Q: How does an antibody grip a patch of helix and loop where positive and negative charges lie among aromatic and small nonpolar side chains? Polar groups give up water when buried and need partners in return. That is the problem at this site on cysteine desulfurase from Lactobacillaceae.

The target sequence: MAYGQKAKLQGDTRTFELSPEIKRYSLRDVGFVESKGGKFTLERSLDPNSPYNQGFKFKMTVTSALDGFKMVTTTANGIKEVNVFKGNNAETHIEQLNYILKDLMDHNIIVEE

The starting antibody Fv: VH: QVQLQESGPGLVKPSETLSLTCTVSGFSVSFSAWHWVRQAPGKGLEWLGVIYIGGTTDYNTPFTSRLTISVDTSKNQFSLKLSSVTAADTAVYYCARGHPSILPHWGQGTLVTVSS VL: EIVLTQSPDFQSVTPKEKVTITCRASQSVENHLHWYQQKPDQSPKLLIKHVSKLESGIPSRFSGSGSGTDFTLTINSLEAEDAATYYCQQRYREIATFGQGTKLEIK

This is the structural model for those sequences.
Amino acid sequence: MAYGQKAKLQGDTRTFELSPEIKRYSLRDVGFVESKGGKFTLERSLDPNSPYNQGFKFKMTVTSALDGFKMVTTTANGIKEVNVFKGNNAETHIEQLNYILKDLMDHNIIVEE
Amino acid sequence: QVQLQESGPGLVKPSETLSLTCTVSGFSVSFSAWHWVRQAPGKGLEWLGVIYIGGTTDYNTPFTSRLTISVDTSKNQFSLKLSSVTAADTAVYYCARGHPSILPHWGQGTLVTVSS
Amino acid sequence: EIVLTQSPDFQSVTPKEKVTITCRASQSVENHLHWYQQKPDQSPKLLIKHVSKLESGIPSRFSGSGSGTDFTLTINSLEAEDAATYYCQQRYREIATFGQGTKLEIK
Repeated sequence: MAYGQKAKLQGDTRTFELSPEIKRYSLRDVGFVESKGGKFTLERSLDPNSPYNQGFKFKMTVTSALDGFKMVTTTANGIKEVNVFKGNNAETHIEQLNYILKDLMDHNIIVEE
Repeated sequence: QVQLQESGPGLVKPSETLSLTCTVSGFSVSFSAWHWVRQAPGKGLEWLGVIYIGGTTDYNTPFTSRLTISVDTSKNQFSLKLSSVTAADTAVYYCARGHPSILPHWGQGTLVTVSS
Repeated sequence: EIVLTQSPDFQSVTPKEKVTITCRASQSVENHLHWYQQKPDQSPKLLIKHVSKLESGIPSRFSGSGSGTDFTLTINSLEAEDAATYYCQQRYREIATFGQGTKLEIK
């Protein structure tokens, strides 16, 4: 996956853009971690009662200049992209994903197109 | 609902360290950014600093050498220490919850007097 | 440092009149400008966020406008309980600042 101005998760109908109001302090407020090279990465579980990184995850990365991002839903080890809108637990995963996306929008990190 | 309550000594001697605690109820201290703001008697509001999730901080420029903000997750509290105080540090001190650029939740404030 | 300058510092006002308070920023803060009300012996209360968005529970007689460096808080038919000090606040970058405050008193 490449950094871009827009992102759409596998199986989602929604397209998101990086907010023009994005701030470094907003990223820190929601728990993004600044990596080597200055990129910001968020990783959140989509399984609400998992004590560890078990089950599916949401991952988002923002460039150091705050001018590009990518997002993905993956398996627990982060290797495979998954479609969280399908399968037996989709309702639970979608509910958690929507909480995460709302939190990102409330903090002016992303906007829905 | 989030509730914030400041506590600490109301009187501090010049040159000593002002130390305040904010107790957070109805929300985990680990899941937000937390701010301190003060107001000298009869004066306006002055932003002091913030502590983020993960423990990094930003302090207002005049306070960078004297201010420390920290979190105690076991007590669901965050705190302020301001070293080397003078009479100019006499103020009502407020703790507040941050929501990126706004402060929607405030404590009731506590007056700290620096007697000179 | 981004300095916010409010005008006026003080205003004595008559109930039911329209009141306008201005806030000027020393550099652009885009839409990261917010308004607070503080009544005597109380903590500040968020009124308006991001220039013009009313906080939940705030009466519709309050409104905000502006962009960049010039911002306005308007009270459209002042009520007696609106006697308070009003502060603008910005956080365009990491350091937040407040205006010096505008005190409204009822005639």

A: Every structure and effect on binding here is a prediction, presumably a reasonable guess, rather than a measurement. Numbering is sequential along each chain, not by an antibody scheme. Each trial is compared with the baseline, the best design so far.

Q: What does light-chain R91N do?

A: R91, in CDR-L3, lies against target Y25 and makes a backbone hydrogen bond to it. With asparagine, computed binding goes down sharply. No reliable pose emerges, but the shorter side chain probably cannot cover the ring as arginine does.

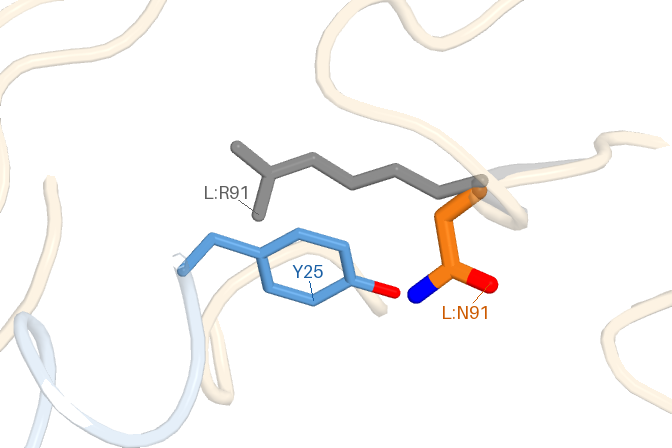
Light-chain R91N overlaid on the earlier pose near target Y25, with the old side chain gray, the new one orange and target residues blue. Each close-up shows one of several predicted models, with close polar atoms joined by dashes; some don't hold up in repeat predictions, and the text doesn't count them.

Q: And light-chain R93D, in the same loop?

A: R93 only grazes target Y25. The mutation is predicted to boost binding and joins the baseline. Aspartate just brushes target K23 and Y25, so the gain may come from removing a positive charge near the target's K23, R24 and R28.

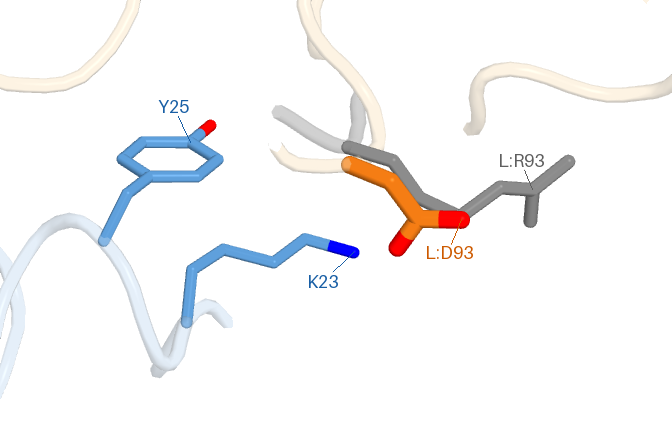
Light-chain R93D with target K23 and Y25.

Q: What about light-chain Y92F?

A: Y92 makes a backbone hydrogen bond to target K23. The change is predicted to be neutral, and tyrosine stays. Phenylalanine keeps the bond, which needs no side-chain hydroxyl.

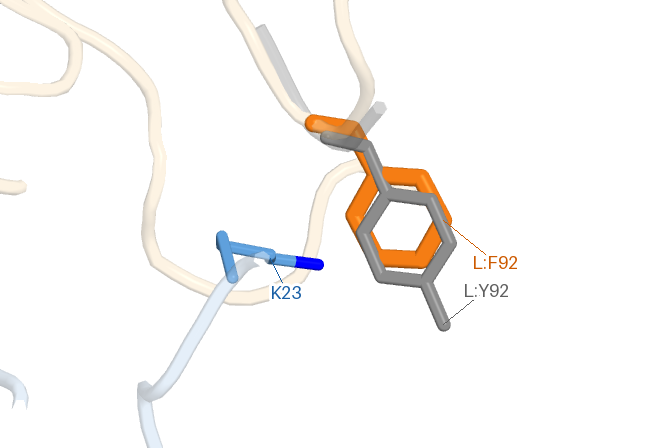
Light-chain Y92F beside target K23.

Q: How does heavy-chain Y52I+I53M fare together with light-chain H50T?

A: In CDR-H2, Y52 rests on target Y25, R28 and D29, and I53 on target D29, V30 and G31. H50, in CDR-L2, skims target N108. The modelled interface deteriorates severely. The variant has no dependable placement, and although losing the Y52 ring is a plausible cause, this trial cannot separate the three mutations.

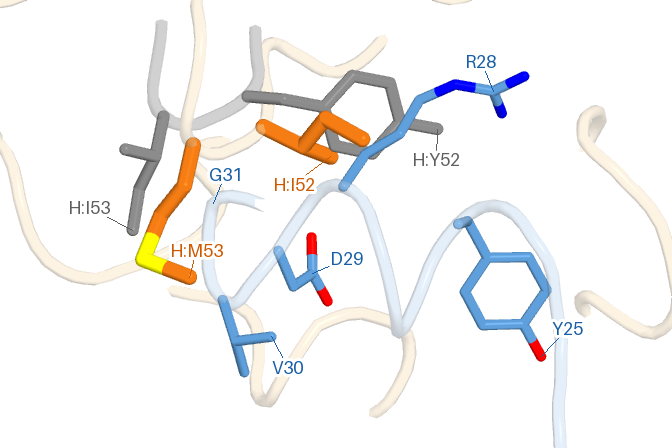
Heavy-chain Y52I+I53M overlaid on the earlier pose, with target Y25, R28, D29, V30 and G31.

Q: What happens with light-chain N31R?

A: In this baseline N31, in CDR-L1, hardly reaches target E21. Computed binding is about the same, so asparagine remains. Arginine could in principle pair with that glutamate, but it finds no lasting contact.

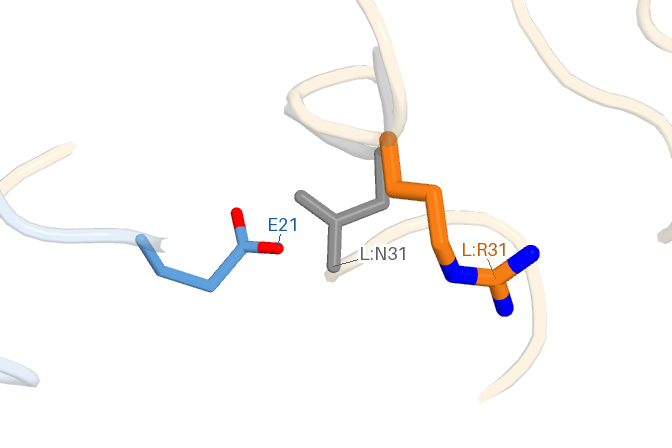
Light-chain N31R near target E21.

Q: And a ring in CDR-L3, with light-chain R91Y?

A: This replaces the arginine that covers target Y25 and makes a backbone bond to it. The variant comes out far behind in the prediction. Its pose is too uncertain to read, but bulk alone seems no substitute for arginine's flexible reach or charged tip, which suits an aromatic face.

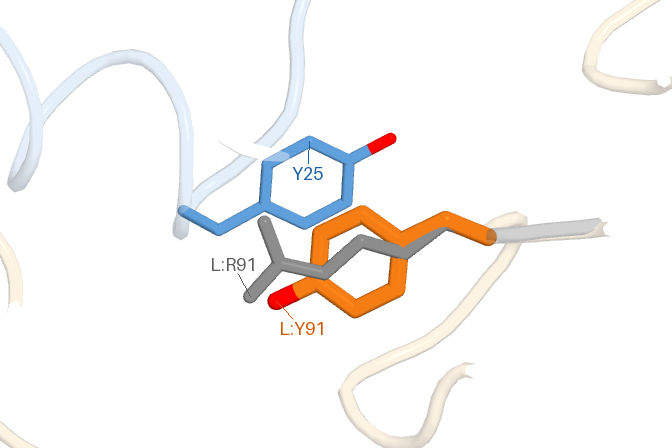
Light-chain R91Y overlaid on the earlier pose beside target Y25.

Q: What does heavy-chain Y52H do?

A: Y52 spans target Y25, R28 and D29. Histidine is predicted to diminish binding greatly. No trustworthy pose results; perhaps the smaller, more polar ring cannot fill the same space.

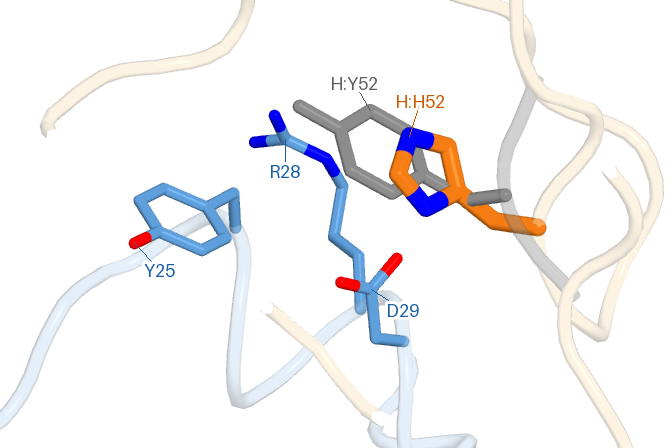
Heavy-chain Y52H with target Y25, R28 and D29.

Q: And next door, heavy-chain I53W?

A: I53 sits against target D29, V30 and G31. The variant comes out level in the prediction and is not kept. Tryptophan holds those contacts and also reaches target R44, suggesting room for bulk but little reward for it.

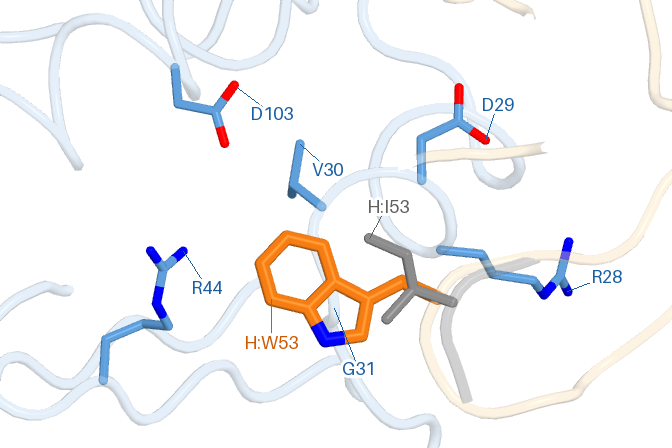
Heavy-chain I53W among target R28, D29, V30, G31, R44 and D103.

Q: How about light-chain H32F?

A: H32, in CDR-L1, leans on target K23. Computed binding goes up substantially, and the mutation enters the baseline. Phenylalanine lies against both target E21 and K23. Those charged side chains have nonpolar stems, which probably suit a hydrophobic ring better than a polar one.

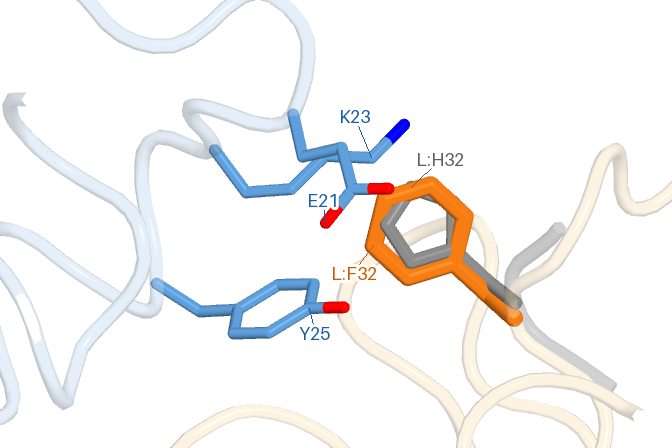
Light-chain H32F with target E21, K23 and Y25.

Q: What comes of heavy-chain A33S?

A: A33, in CDR-H1, touches target D29. The modelled interface improves, so serine is carried forward. It hydrogen-bonds to D29, likely giving the carboxylate a polar partner while adding little volume.

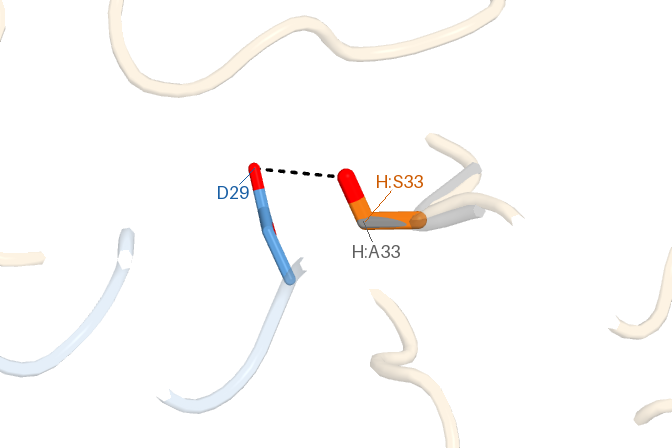
Heavy-chain A33S beside target D29.

Q: And heavy-chain F31S, in that same loop?

A: F31 has no consistent contact with the target. The mutation is predicted to be neutral and is set aside. Serine makes no stable contact either, so the position appears to lie outside the interface.

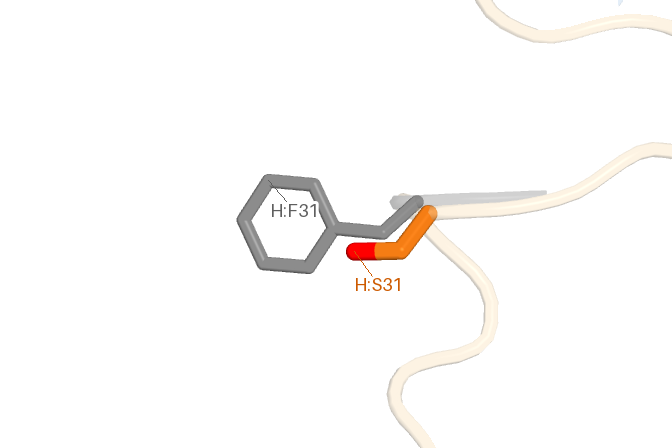
A close view of heavy-chain F31S.

Q: What does shortening an acid do in light-chain E94D?

A: E94, in CDR-L3, forms a salt bridge with target R28. Computed binding holds steady, and glutamate stays. Aspartate preserves the bridge, so either length seems to serve. Heavy-chain D58 also gains a bridge to R28, without evident benefit.

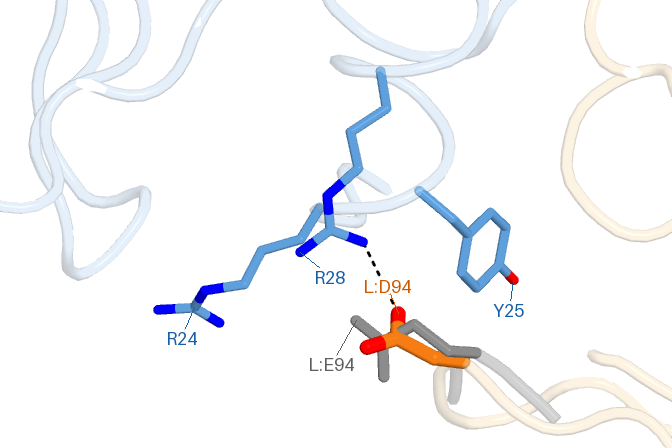
Light-chain E94D with target R24, Y25 and R28.

Q: What about heavy-chain P100E with light-chain Y92W+D93Y?

A: P100, in CDR-H3, nestles against target Y25, S26 and H107. Light-chain Y92 has its backbone bond to target K23, and D93 grazes target Y25. The combination comes out ahead in the prediction and becomes the baseline.

Heavy-chain E100 makes a backbone hydrogen bond to target D29, rests on H107 and hydrogen-bonds to N108. Light-chain W92 keeps its bond and now also presses on target K23, while light-chain Y93 only skims target Y25. Elsewhere, heavy-chain H99 gains a hydrogen bond to target H107, and light-chain E94 trades its bridge with target R28 for contact with Y25.

Replacing proline frees a backbone NH for bonding, and tryptophan offers the lysine a broader face. Either may help, but no single mutation can take the credit.

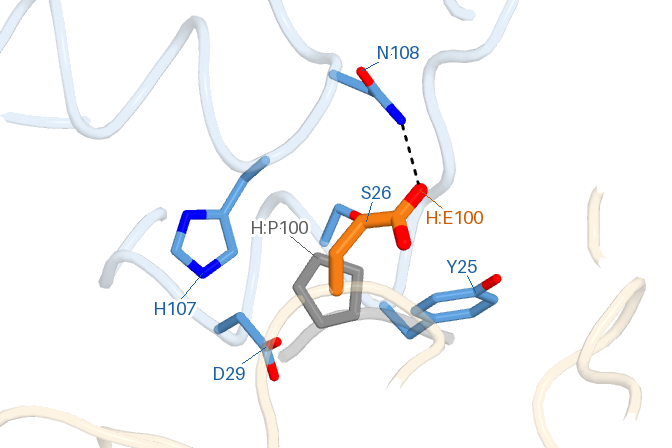
Heavy-chain P100E with target Y25, S26, D29, H107 and N108.

Q: How does heavy-chain Y52W fare?

A: Y52 now lies against target Y25 and R28. Tryptophan is predicted to be strongly deleterious. The complex has no well-defined pose, but with smaller and larger rings both faring poorly, the spot seems to need tyrosine's shape or hydroxyl.

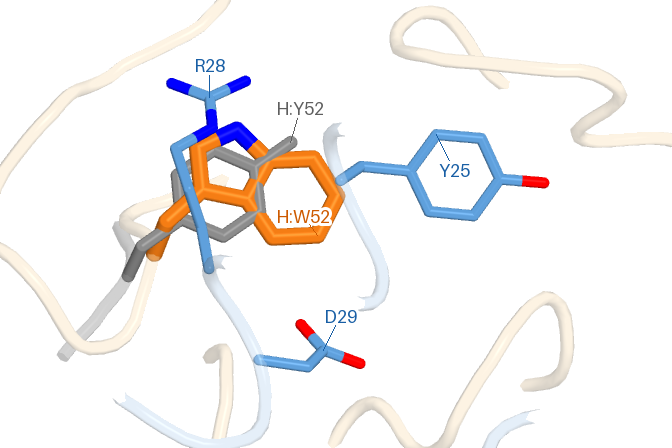
Heavy-chain Y52W overlaid on the earlier pose, with target Y25, R28 and D29.

Q: And heavy-chain E100S with light-chain R91H+W92F?

A: Heavy-chain E100 engages target D29, H107 and N108, while light-chain R91 and W92 cover target Y25 and K23 respectively. Computed binding goes down steeply, leaving the baseline as it is.

Heavy-chain S100 keeps the backbone bond to target D29 and hydrogen-bonds to target S26 and the H107 backbone. Light-chain H91 still touches and bonds to target Y25. Light-chain F92 retains only the backbone bond to target K23, and light-chain E94 leaves target Y25. These contacts hardly explain so large a drop. The earlier R91 mutations make the lost arginine a suspect, though it is not isolated here.

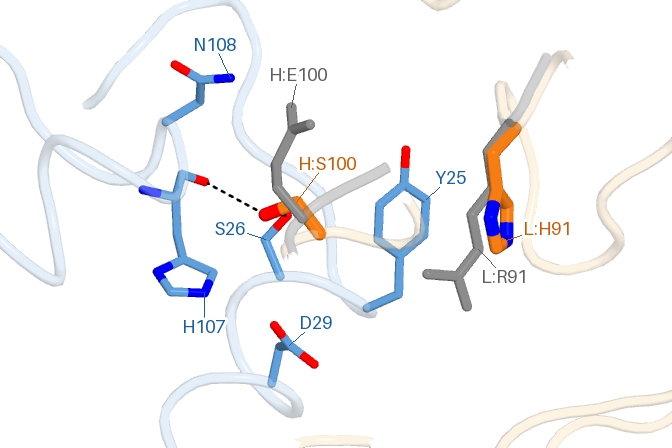
Heavy-chain E100S and light-chain R91H with target Y25, S26, D29, H107 and N108.

Q: What does light-chain N31L do?

A: In the current baseline, N31 hydrogen-bonds to target E21. Predicted binding is essentially unchanged, and the mutation is not adopted. Leucine merely brushes E21, while light-chain E94 regains its bridge to target R28. The lost bond may be worth little, or the bridge may offset it.

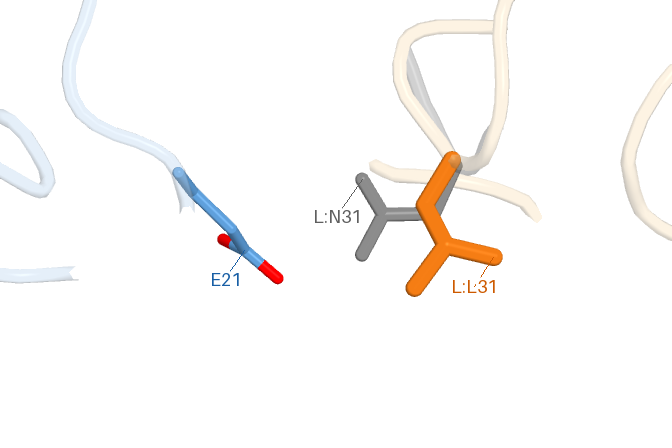
Light-chain N31L near target E21.

Q: Which design is best overall?

A: The one carrying heavy-chain A33S+P100E and light-chain H32F+Y92W+R93Y. It comes out far ahead of the start in the prediction, with a confidently modelled interface.

Its sequence: VH: QVQLQESGPGLVKPSETLSLTCTVSGFSVSFSSWHWVRQAPGKGLEWLGVIYIGGTTDYNTPFTSRLTISVDTSKNQFSLKLSSVTAADTAVYYCARGHESILPHWGQGTLVTVSS VL: EIVLTQSPDFQSVTPKEKVTITCRASQSVENFLHWYQQKPDQSPKLLIKHVSKLESGIPSRFSGSGSGTDFTLTINSLEAEDAATYYCQQRWYEIATFGQGTKLEIK

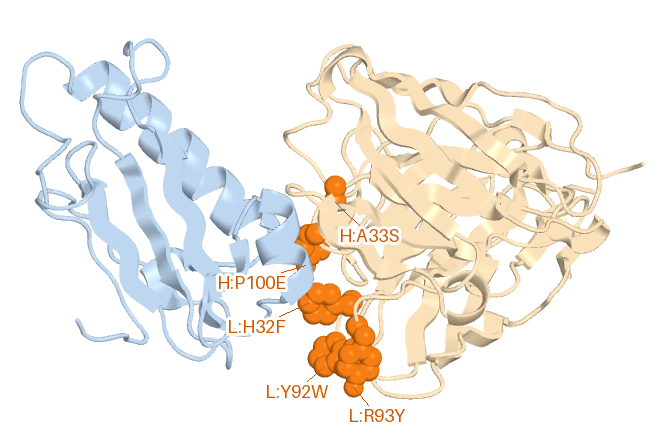
The whole final complex, with the target pale blue, the binder pale orange and side chains that differ from the start as orange spheres.

Q: So what does this target want from a binder?

A: The predictions favor holding target Y25 with light-chain R91 and heavy-chain Y52, the latter also lying against target R28. They favor a nonpolar ring at light-chain 32 against target E21 and K23, and a small hydrogen-bonding side chain at heavy-chain 33 for target D29. Heavy-chain E100 with light-chain W92 and Y93 is favored as a set. In that design, heavy-chain H99 and E100 engage the target's D106 to N108 stretch, and heavy-chain D58 pairs with target R28.

Position 31 of either chain, heavy-chain 53 and light-chain 94 tolerate the single mutations tried. The predictions argue against arginine at light-chain 93 and, most strongly, against replacing light-chain R91 or heavy-chain Y52, even with an aromatic side chain.